An arginine sits on a strand at this target's binding site, offering a positive charge among hydrophobic side chains and nearby loops. The target is a six-bladed beta-propeller from a Verrucomicrobiota bacterium, possibly one domain of a larger protein, and the binder is an antibody Fv.

Target sequence: MRQRAPRLGNERKRPGQFDLPHSIAIDGDQVYVGDRENARIQIFGLNGGYLDEWKLGNPYGLFITRDHFIYMSDAIAGRILKINRDGKIVGVLEGPAPDKGRHFDPHSLAVDKDNSIFTAEVLPWRAQKFRLR

Starting antibody: VH: DVQLQESGPSLVKPSQTLSLTCSVTGDSITSDYWSWIRKFPGNRLEYMGYVDYGGSAYYNPSLKSRISITRDTSKNQYYLDLNSVTTEDTATYYCANRGLNYWGQGTLVTVSA VL: DIVLTQSPATLSVTPGNSVSLSCRASQSVFQLLHWYQQKSHESPRLLIKFTDSRESGIPSRFSGSGSGTDFTLSINSVETEDFGMYFCQQDLTRLLTFGGGTKLEIK

A model of the two together, with the target as the first chain:
Amino acid sequence: MRQRAPRLGNERKRPGQFDLPHSIAIDGDQVYVGDRENARIQIFGLNGGYLDEWKLGNPYGLFITRDHFIYMSDAIAGRILKINRDGKIVGVLEGPAPDKGRHFDPHSLAVDKDNSIFTAEVLPWRAQKFRLR
Amino acid sequence: DVQLQESGPSLVKPSQTLSLTCSVTGDSITSDYWSWIRKFPGNRLEYMGYVDYGGSAYYNPSLKSRISITRDTSKNQYYLDLNSVTTEDTATYYCANRGLNYWGQGTLVTVSA
Amino acid sequence: DIVLTQSPATLSVTPGNSVSLSCRASQSVFQLLHWYQQKSHESPRLLIKFTDSRESGIPSRFSGSGSGTDFTLSINSVETEDFGMYFCQQDLTRLLTFGGGTKLEIK
């Protein structure tokens, strides 16, 4: 008979520990891990050494573009964050269909039209604002 | 056009359970996350928690052992139960979606002997 | 909990004049700061999302600015329908928190 492994004490919240990690992405020599239930992205070197963490909401999915922006979906908050490598939020997408009035629930970025809305983010305001400032 | 309407008693005695209903029209309750917020005398707002579109809830830790947020998808309603109330729970209670851009009109609940 | 401190608690203004309302966060919330208006006997109304994005139907005399820990709601040429309470709110964390409010009243 198989048993589930027992949970170890409280939630695993220390640096380098995880509670229900949901996503991983690599950019150069840095590994970004979505530690969803601890509401953080943790950052490691390629050797697995802990480097930093960003408390920017609940990471469901991560996607890193070739120009080194980290996109994080947060289904609880109903948004996608665009994050630079310094951990600064440089863009927010609250939903692909603002006339719907519905909660935006981005779990997977690759699954629906929300990615093309994310692509629409490349076209409009945030990209233009970045160049103007 | 989403509309929310709170209903329930306006007076609750100390130690009892405060129970409120939010009726949602214009959208399915399964299409959003739904919240309870209260406003105390003196204008302090407190986020109490939400129920997600799958029926799981999140609660403000300050209320953790006393609060329950549930829903009935067949009635398109969700509910607040707050146990063991005291006079400090006197407030205007609002239902709202998670994004807080649709609010009910609010219902004042007084906790008094 | 992220504490939002609004100042002043009360702001008296003659219609036609401009005002600025302050919200200060106990830690950085980046641009994830929103503003609400609540008039007497009404529910809160969302004015501005993400620091500076006006909601549909909100007059252009309302604007927001700031980042990190310091945020400002500005109302240019206050009109009589603008009097009431104003709250800031953050949603960086799953536990949403609100400022204590600023009452805007006629001078």
């Amino acid at each position: 008979m198989r048993q589930r492994a027992p949970r170890l004490g409280n939630e695993r919240k220390r640096p380098g520990q995880f509670d229900l990690p949901h996503s991983i992405a690599i950019d150069g020599d840095q590994v970004y891990v979505g530690d969803r239930e601890n509401a953080r992205i943790q950052i490691f070197g390629l050797n697995g050494g802990y480097l930093d963490e960003w408390k920017l909401g609940n990471p469901y999915g991560l996607f890193i573009t070739r120009d080194h922006f980290i996109y994080m979906s947060d289904a609880i908050a109903g948004r996608i964050l665009k994050i630079n490598r310094d951990g600064k939020i440089v863009g927010v997408l609250e939903g692909p269909a603002p006339d719907k009035g519905r909660h935006f629930d981005p779990h997977s970025l690759a699954v629906d039209k929300d990615n093309s809305i994310f692509t629409a983010e490349v076209l409009p305001w945030r990209a233009q604002k970045f160049r103007l400032r | 056009d989403v509309q929310l309407q709170e209903s329930g008693p306006s007076l609750v005695k100390p130690s009892q359970t405060l129970s409120l209903t939010c009726s949602v029209t214009g959208d399915s309750i399964t299409s959003d996350y739904w919240s309870w917020i209260r406003k105390f005398p003196g204008n302090r707002l407190e986020y109490m928690g939400y129920v997600d579109y799958g029926g799981s809830a999140y609660y403000n830790p300050s209320l953790k052992s006393r609060i329950s947020i549930t829903r009935d998808t067949s009635k398109n309603q969700y509910y607040l139960d707050l146990n063991s109330v005291t006079t400090e729970d006197t407030a205007t209670y609002y239902c709202a979606n998670r994004g807080l851009n649709y609010w009910g009109q609010g219902t004042l609940v007084t906790v008094s002997a | 909990d992220i504490v939002l401190t609004q100042s002043p608690a009360t702001l008296s203004v003659t219609p036609g004049n401009s005002v600025s309302l302050s919200c200060r966060a106990s830690q950085s919330v980046f641009q994830l700061l929103h503003w609400y208006q609540q008039k007497s006997h009404e529910s809160p109304r969302l004015l501005i999302k993400f620091t500076d994005s006006r909601e549909s139907g909100i007059p252009s005399r309302f604007s927001g600015s700031g980042s990190g820990t310091d945020f400002t709601l500005s109302i240019n040429s206050v009109e009589t329908e603008d009097f009431g309470m104003y709250f800031c709110q953050q949603d960086l964390t799953r536990l949403l928190t609100f400022g204590g409010g600023t009452k805007l009243e006629i001078k």

Residues are numbered sequentially along each chain, without an antibody numbering scheme. All structures and binding effects here were computed by a model rather than measured.

At the start, that arginine, target R79, formed a salt bridge with light-chain D91. The light chain also covered target L56, I89 and V92, while the heavy chain reached target I76 and the loop around H103. Each variant was compared with the best design so far, the reference.

The first variant combined heavy-chain S31L with light-chain F30W and D52E. I'd call it a heavy loser for predicted binding. Heavy-chain S31 had grazed target R102 and H103, light-chain F30 had rested on target L56 and I89, and light-chain D52 had no steady partner. Afterward, the model could not place the antibody confidently. All the replacements added bulk, but none could be singled out.

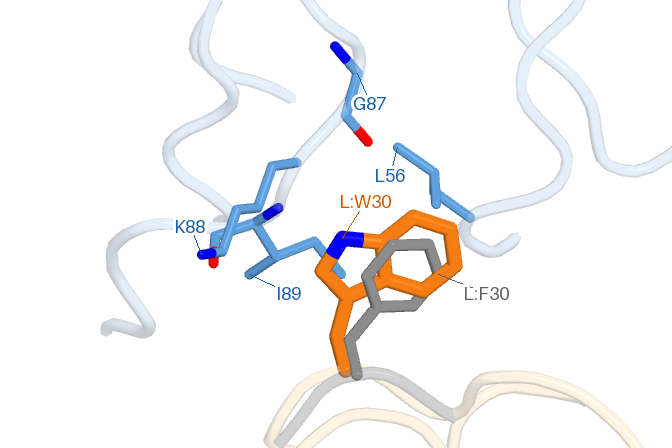
Light-chain F30W overlaid on the reference pose near target L56 and I89, with the old side chain gray, the new one orange and target residues blue. Only one of the repeated predictions is pictured each time, with dashes for its possible hydrogen bonds; a bond that most other predictions lack is treated as absent in the text.

With heavy-chain Y33V, the modelled complex seemed much more loosely bound. The CDR-H1 tyrosine had lain against target I76 and H103, and valine left no reliable pose. A short, branched side chain probably could not replace the ring's broad surface.

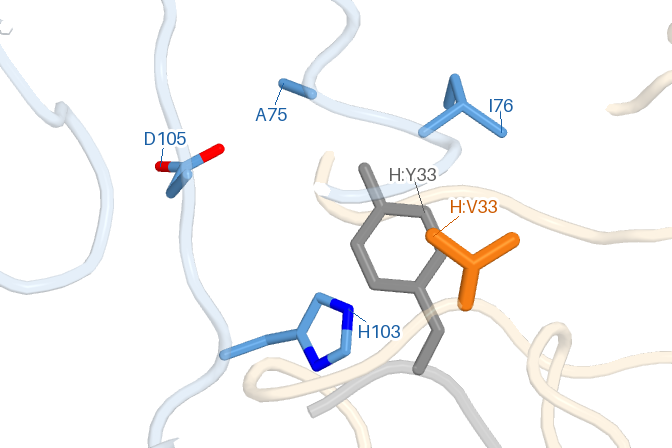
Heavy-chain Y33V near target I76 and H103.

For heavy-chain D32Y with light-chain E55M, the model expected binding to rise. Heavy-chain residue 32 traded a hydrogen bond to target H103 for packing against G101 and R102, where a ring could plausibly lie flat. Heavy-chain N97 and Y102 also gained hydrogen bonds to that loop's backbone. Light-chain residue 55 had no lasting target contact in either form, though its contribution was not tested separately. This pair became the reference.

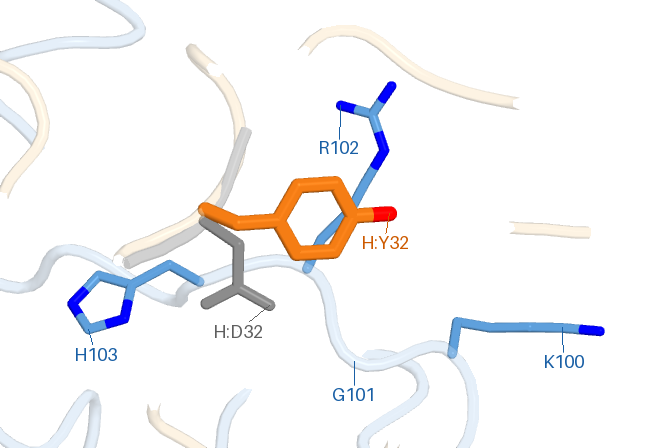
Heavy-chain D32Y beside target G101, R102 and H103.

I'd call light-chain D91S a major loser for predicted binding. This CDR-L3 residue kept its backbone hydrogen bond to target R79 but lost the salt bridge, and the antibody adopted a different pose. The negative charge likely helped fix its orientation.

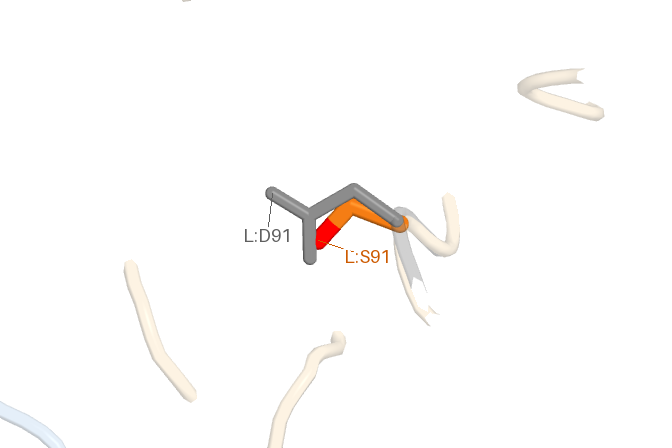
Light-chain D91S with the designs superimposed and no target residue near enough to draw.

With heavy-chain R98L, the predicted complex seemed far looser. The CDR-H3 arginine had only brushed target I76, yet with leucine there was no trustworthy placement. So faint a contact did not explain the loss.

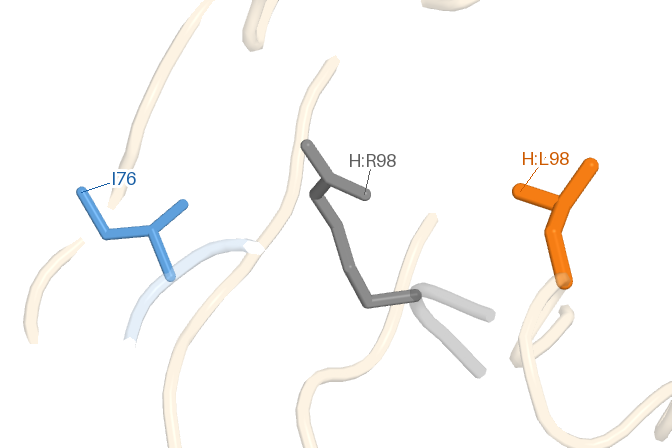
Heavy-chain R98L overlaid on the reference pose near target I76.

For heavy-chain Y32S with light-chain F30D, the model expected binding to fall sharply. The serine hydrogen-bonded to the backbone of target G101 but gave up the ring's packing on G101 and R102. The aspartate still met target L56 but lost K88 and I89. The pose shifted, taking heavy-chain Y33 and Y50 off target I76. Small polar groups seemed poor substitutes for rings in at least one of these spots.

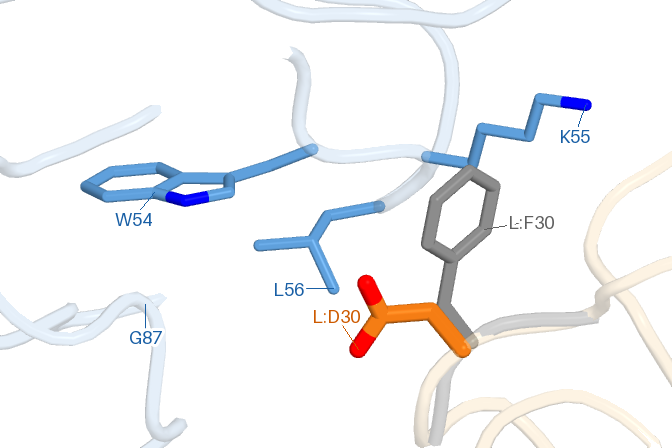
Light-chain F30D with the designs superimposed, near target K55, L56 and G87.

I'd call heavy-chain Y53K a winner for predicted binding. In CDR-H2, the tyrosine had leaned on target H103, D105 and L123. Lysine still packed against H103 and L123 and added hydrogen bonds to their backbones, a natural role for a flexible carbon chain tipped with an amino group. Heavy-chain N101 also gained a bond to the backbone of target D99. The lysine was carried forward.

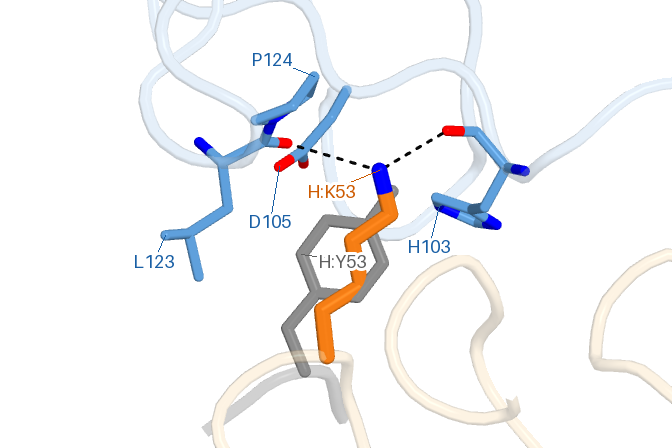
Heavy-chain Y53K among target H103, D105 and L123.

With heavy-chain Y32F and Y102L plus light-chain F30H, the modelled complex seemed more tightly bound. Heavy-chain F32 covered target G101 as well as R102, while heavy-chain L102 lay against G101 in place of the tyrosine's contacts with K100. Light-chain H30 lost target K88 but kept L56 and I89. Heavy-chain R98 and N101 gained hydrogen bonds to the backbones of target I76 and P98, respectively. A closer fit along the loops may explain the gain, which belonged to the set as a whole. This became the reference.

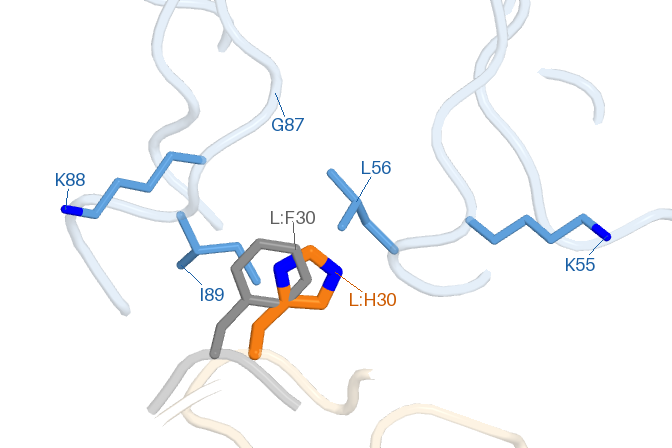
Light-chain F30H beside target L56, K88 and I89.

For heavy-chain F32W and Y33Q, the model expected binding to drop steeply. Tryptophan lost the phenylalanine's hold on target G101 and R102, and glutamine left target H103 for the backbone of G95. As the pose shifted, heavy-chain D27 lost the salt bridge it had by then formed with target R102. Either replacement could have unseated CDR-H1.

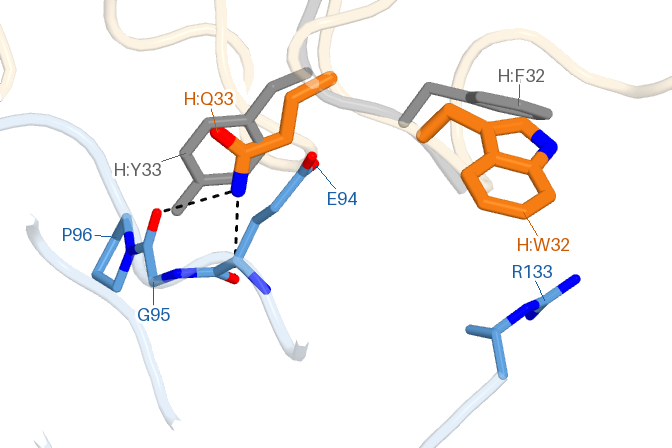
Heavy-chain F32W and Y33Q with the designs superimposed, near target E94, G95 and P96.

I'd call heavy-chain D27W with light-chain R94F a big loser for predicted binding. Tryptophan touched target R102 but could not reproduce the salt bridge, and phenylalanine only skimmed target I76, where the arginine had packed. Heavy-chain S31 also lost its contacts with target R102 and H103. Rings apparently could not stand in for this pair of charged residues.

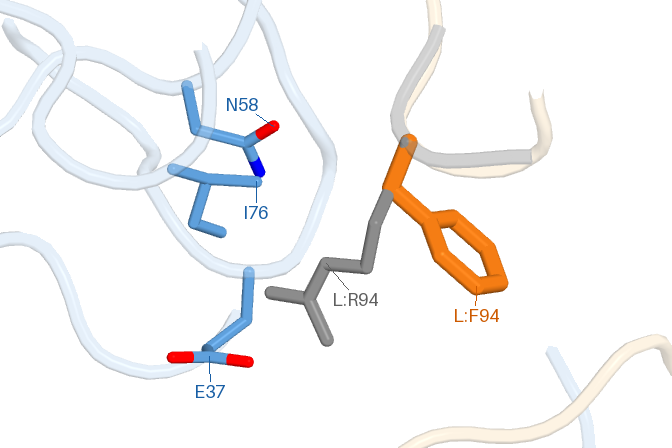
Light-chain R94F near target E37, N58 and I76.

With heavy-chain K53Y and light-chain D91S, the predicted complex seemed more loosely bound. The restored tyrosine kept a hydrogen bond to the backbone of target H103 and spread onto D105 and P124. Serine offered target R79 a side-chain hydrogen bond instead of the salt bridge. Each replacement had been the less favored option earlier, so both may have contributed, although the loss was smaller than with light-chain D91S alone.

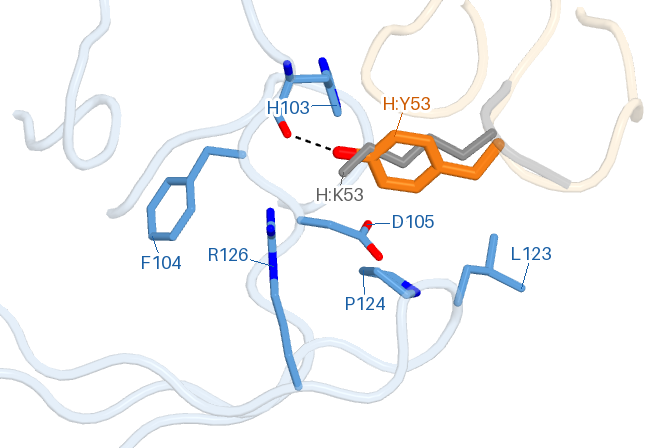
Heavy-chain K53Y beside target H103, D105, L123 and P124.

For heavy-chain Y33S, the model expected binding to fall a long way. Packing against target H103 disappeared, and the serine hydrogen-bonded to target E94 in a different pose. Keeping a hydroxyl without the ring was evidently insufficient.

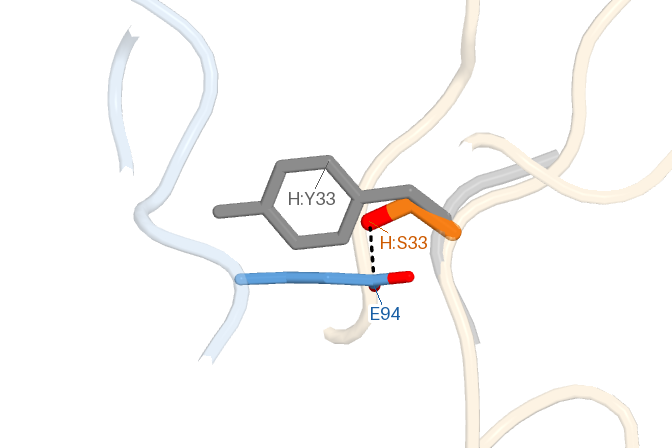
Heavy-chain Y33S with the designs superimposed, near target E94.

I'd call heavy-chain Y33I a severe loser for predicted binding. Isoleucine also left target H103, settling against E94 as the antibody shifted and other CDR-H1 contacts with target G101 through H103 came apart. As with valine, hydrophobicity alone did not seem to substitute for tyrosine.

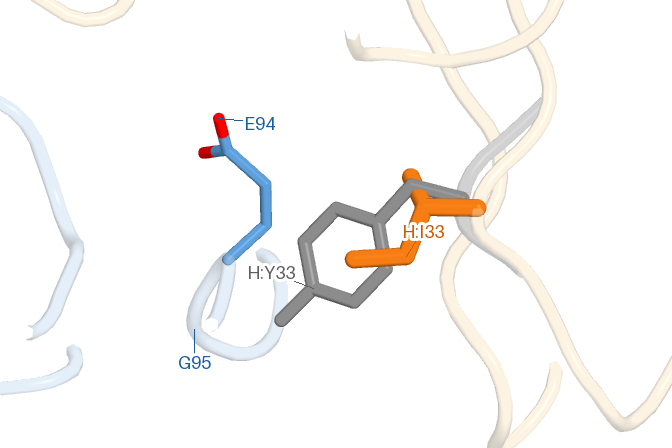
Heavy-chain Y33I with the designs superimposed, near target E94 and G95.

With heavy-chain Y33F and light-chain D91Y, the modelled complex seemed much less tightly bound. In a changed pose, phenylalanine met target E94 and G95 instead of H103. The new tyrosine packed against target R79 and V92 and hydrogen-bonded to E94, but the salt bridge was gone. Since losing that charge had been costly by itself, this variant could not show whether heavy-chain Y33 needed its hydroxyl.

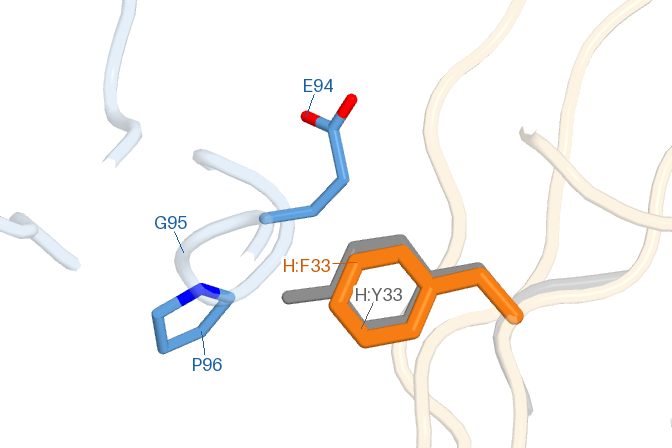
Heavy-chain Y33F with the designs superimposed, near target E94, G95 and P96.

For heavy-chain L102F with light-chain F50Y, the model expected binding to hold. Phenylalanine extended the contact from target G101 to D99 and K100. The CDR-L2 tyrosine stayed on target V92 and E94 and added a hydrogen bond to E94. However, heavy-chain N101 lost its bond to the backbone of target D99, so gains and losses may have cancelled. The reference stayed unchanged.

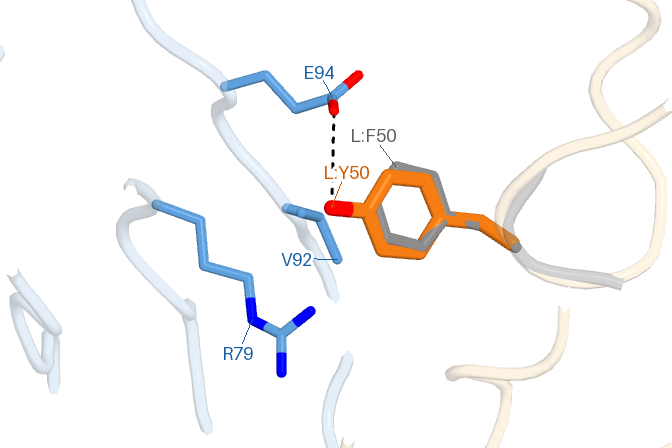
Light-chain F50Y near target R79, V92 and E94.

I'd call heavy-chain R98W with light-chain F50Y and L92Y a loser for predicted binding. Tryptophan touched target A77 and H103 but gave up the arginine's packing and hydrogen bond at I76. Light-chain Y50 kept the old ring's contacts, while light-chain Y92 stayed on target L56 and reached K55, bonding to its backbone. Losing the arginine was a plausible cause, given the earlier leucine result, but was not isolated here.

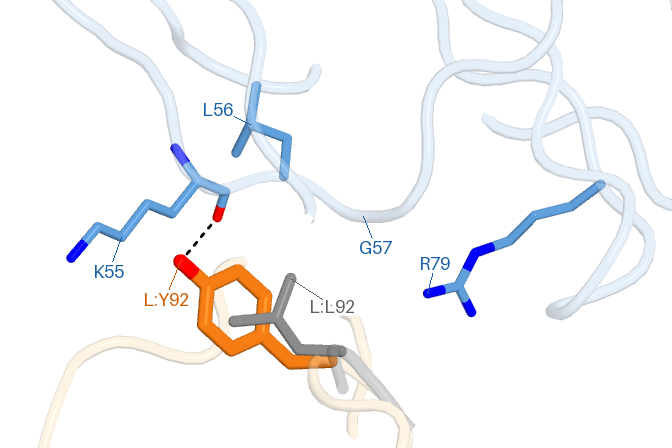
Light-chain L92Y beside target K55, L56 and G57.

The best design overall carried heavy-chain D32F, Y53K and Y102L with light-chain F30H and E55M. Its interface was confidently modelled, and its predicted binding was far better than at the start.

Final antibody: VH: DVQLQESGPSLVKPSQTLSLTCSVTGDSITSFYWSWIRKFPGNRLEYMGYVDKGGSAYYNPSLKSRISITRDTSKNQYYLDLNSVTTEDTATYYCANRGLNLWGQGTLVTVSA VL: DIVLTQSPATLSVTPGNSVSLSCRASQSVHQLLHWYQQKSHESPRLLIKFTDSRMSGIPSRFSGSGSGTDFTLSINSVETEDFGMYFCQQDLTRLLTFGGGTKLEIK

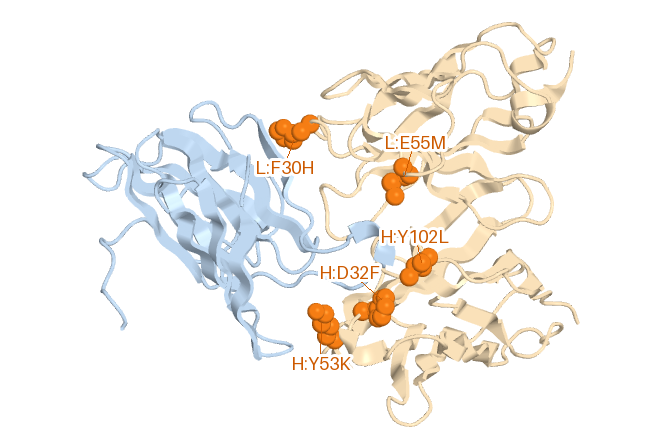
The whole final complex, with the target pale blue, the antibody pale orange and side chains that differ from the start as orange spheres.

For this target, the predictions favor tyrosine at heavy-chain 33 against target H103, aspartate at light-chain 91 opposite target R79, and arginine at heavy-chain 98 beside target I76. Lysine suits heavy-chain 53, where it can both pack and bond to the target's backbone.

With less certainty, since the evidence came from combined replacements, they favor phenylalanine or tyrosine at heavy-chain 32 over target G101 and R102, aspartate at heavy-chain 27 for target R102, and arginine at light-chain 94 against target I76. A modest ring fits light-chain 30 over target L56 and I89, while heavy-chain 102 and light-chain 50 appear more tolerant.

The predictions argue against small or aliphatic residues at heavy-chain 33, against removing the charge that faces target R79, and against adding bulk simply to touch more surface. New contacts repeatedly failed to make up for losing the ones that appeared to hold the antibody in place.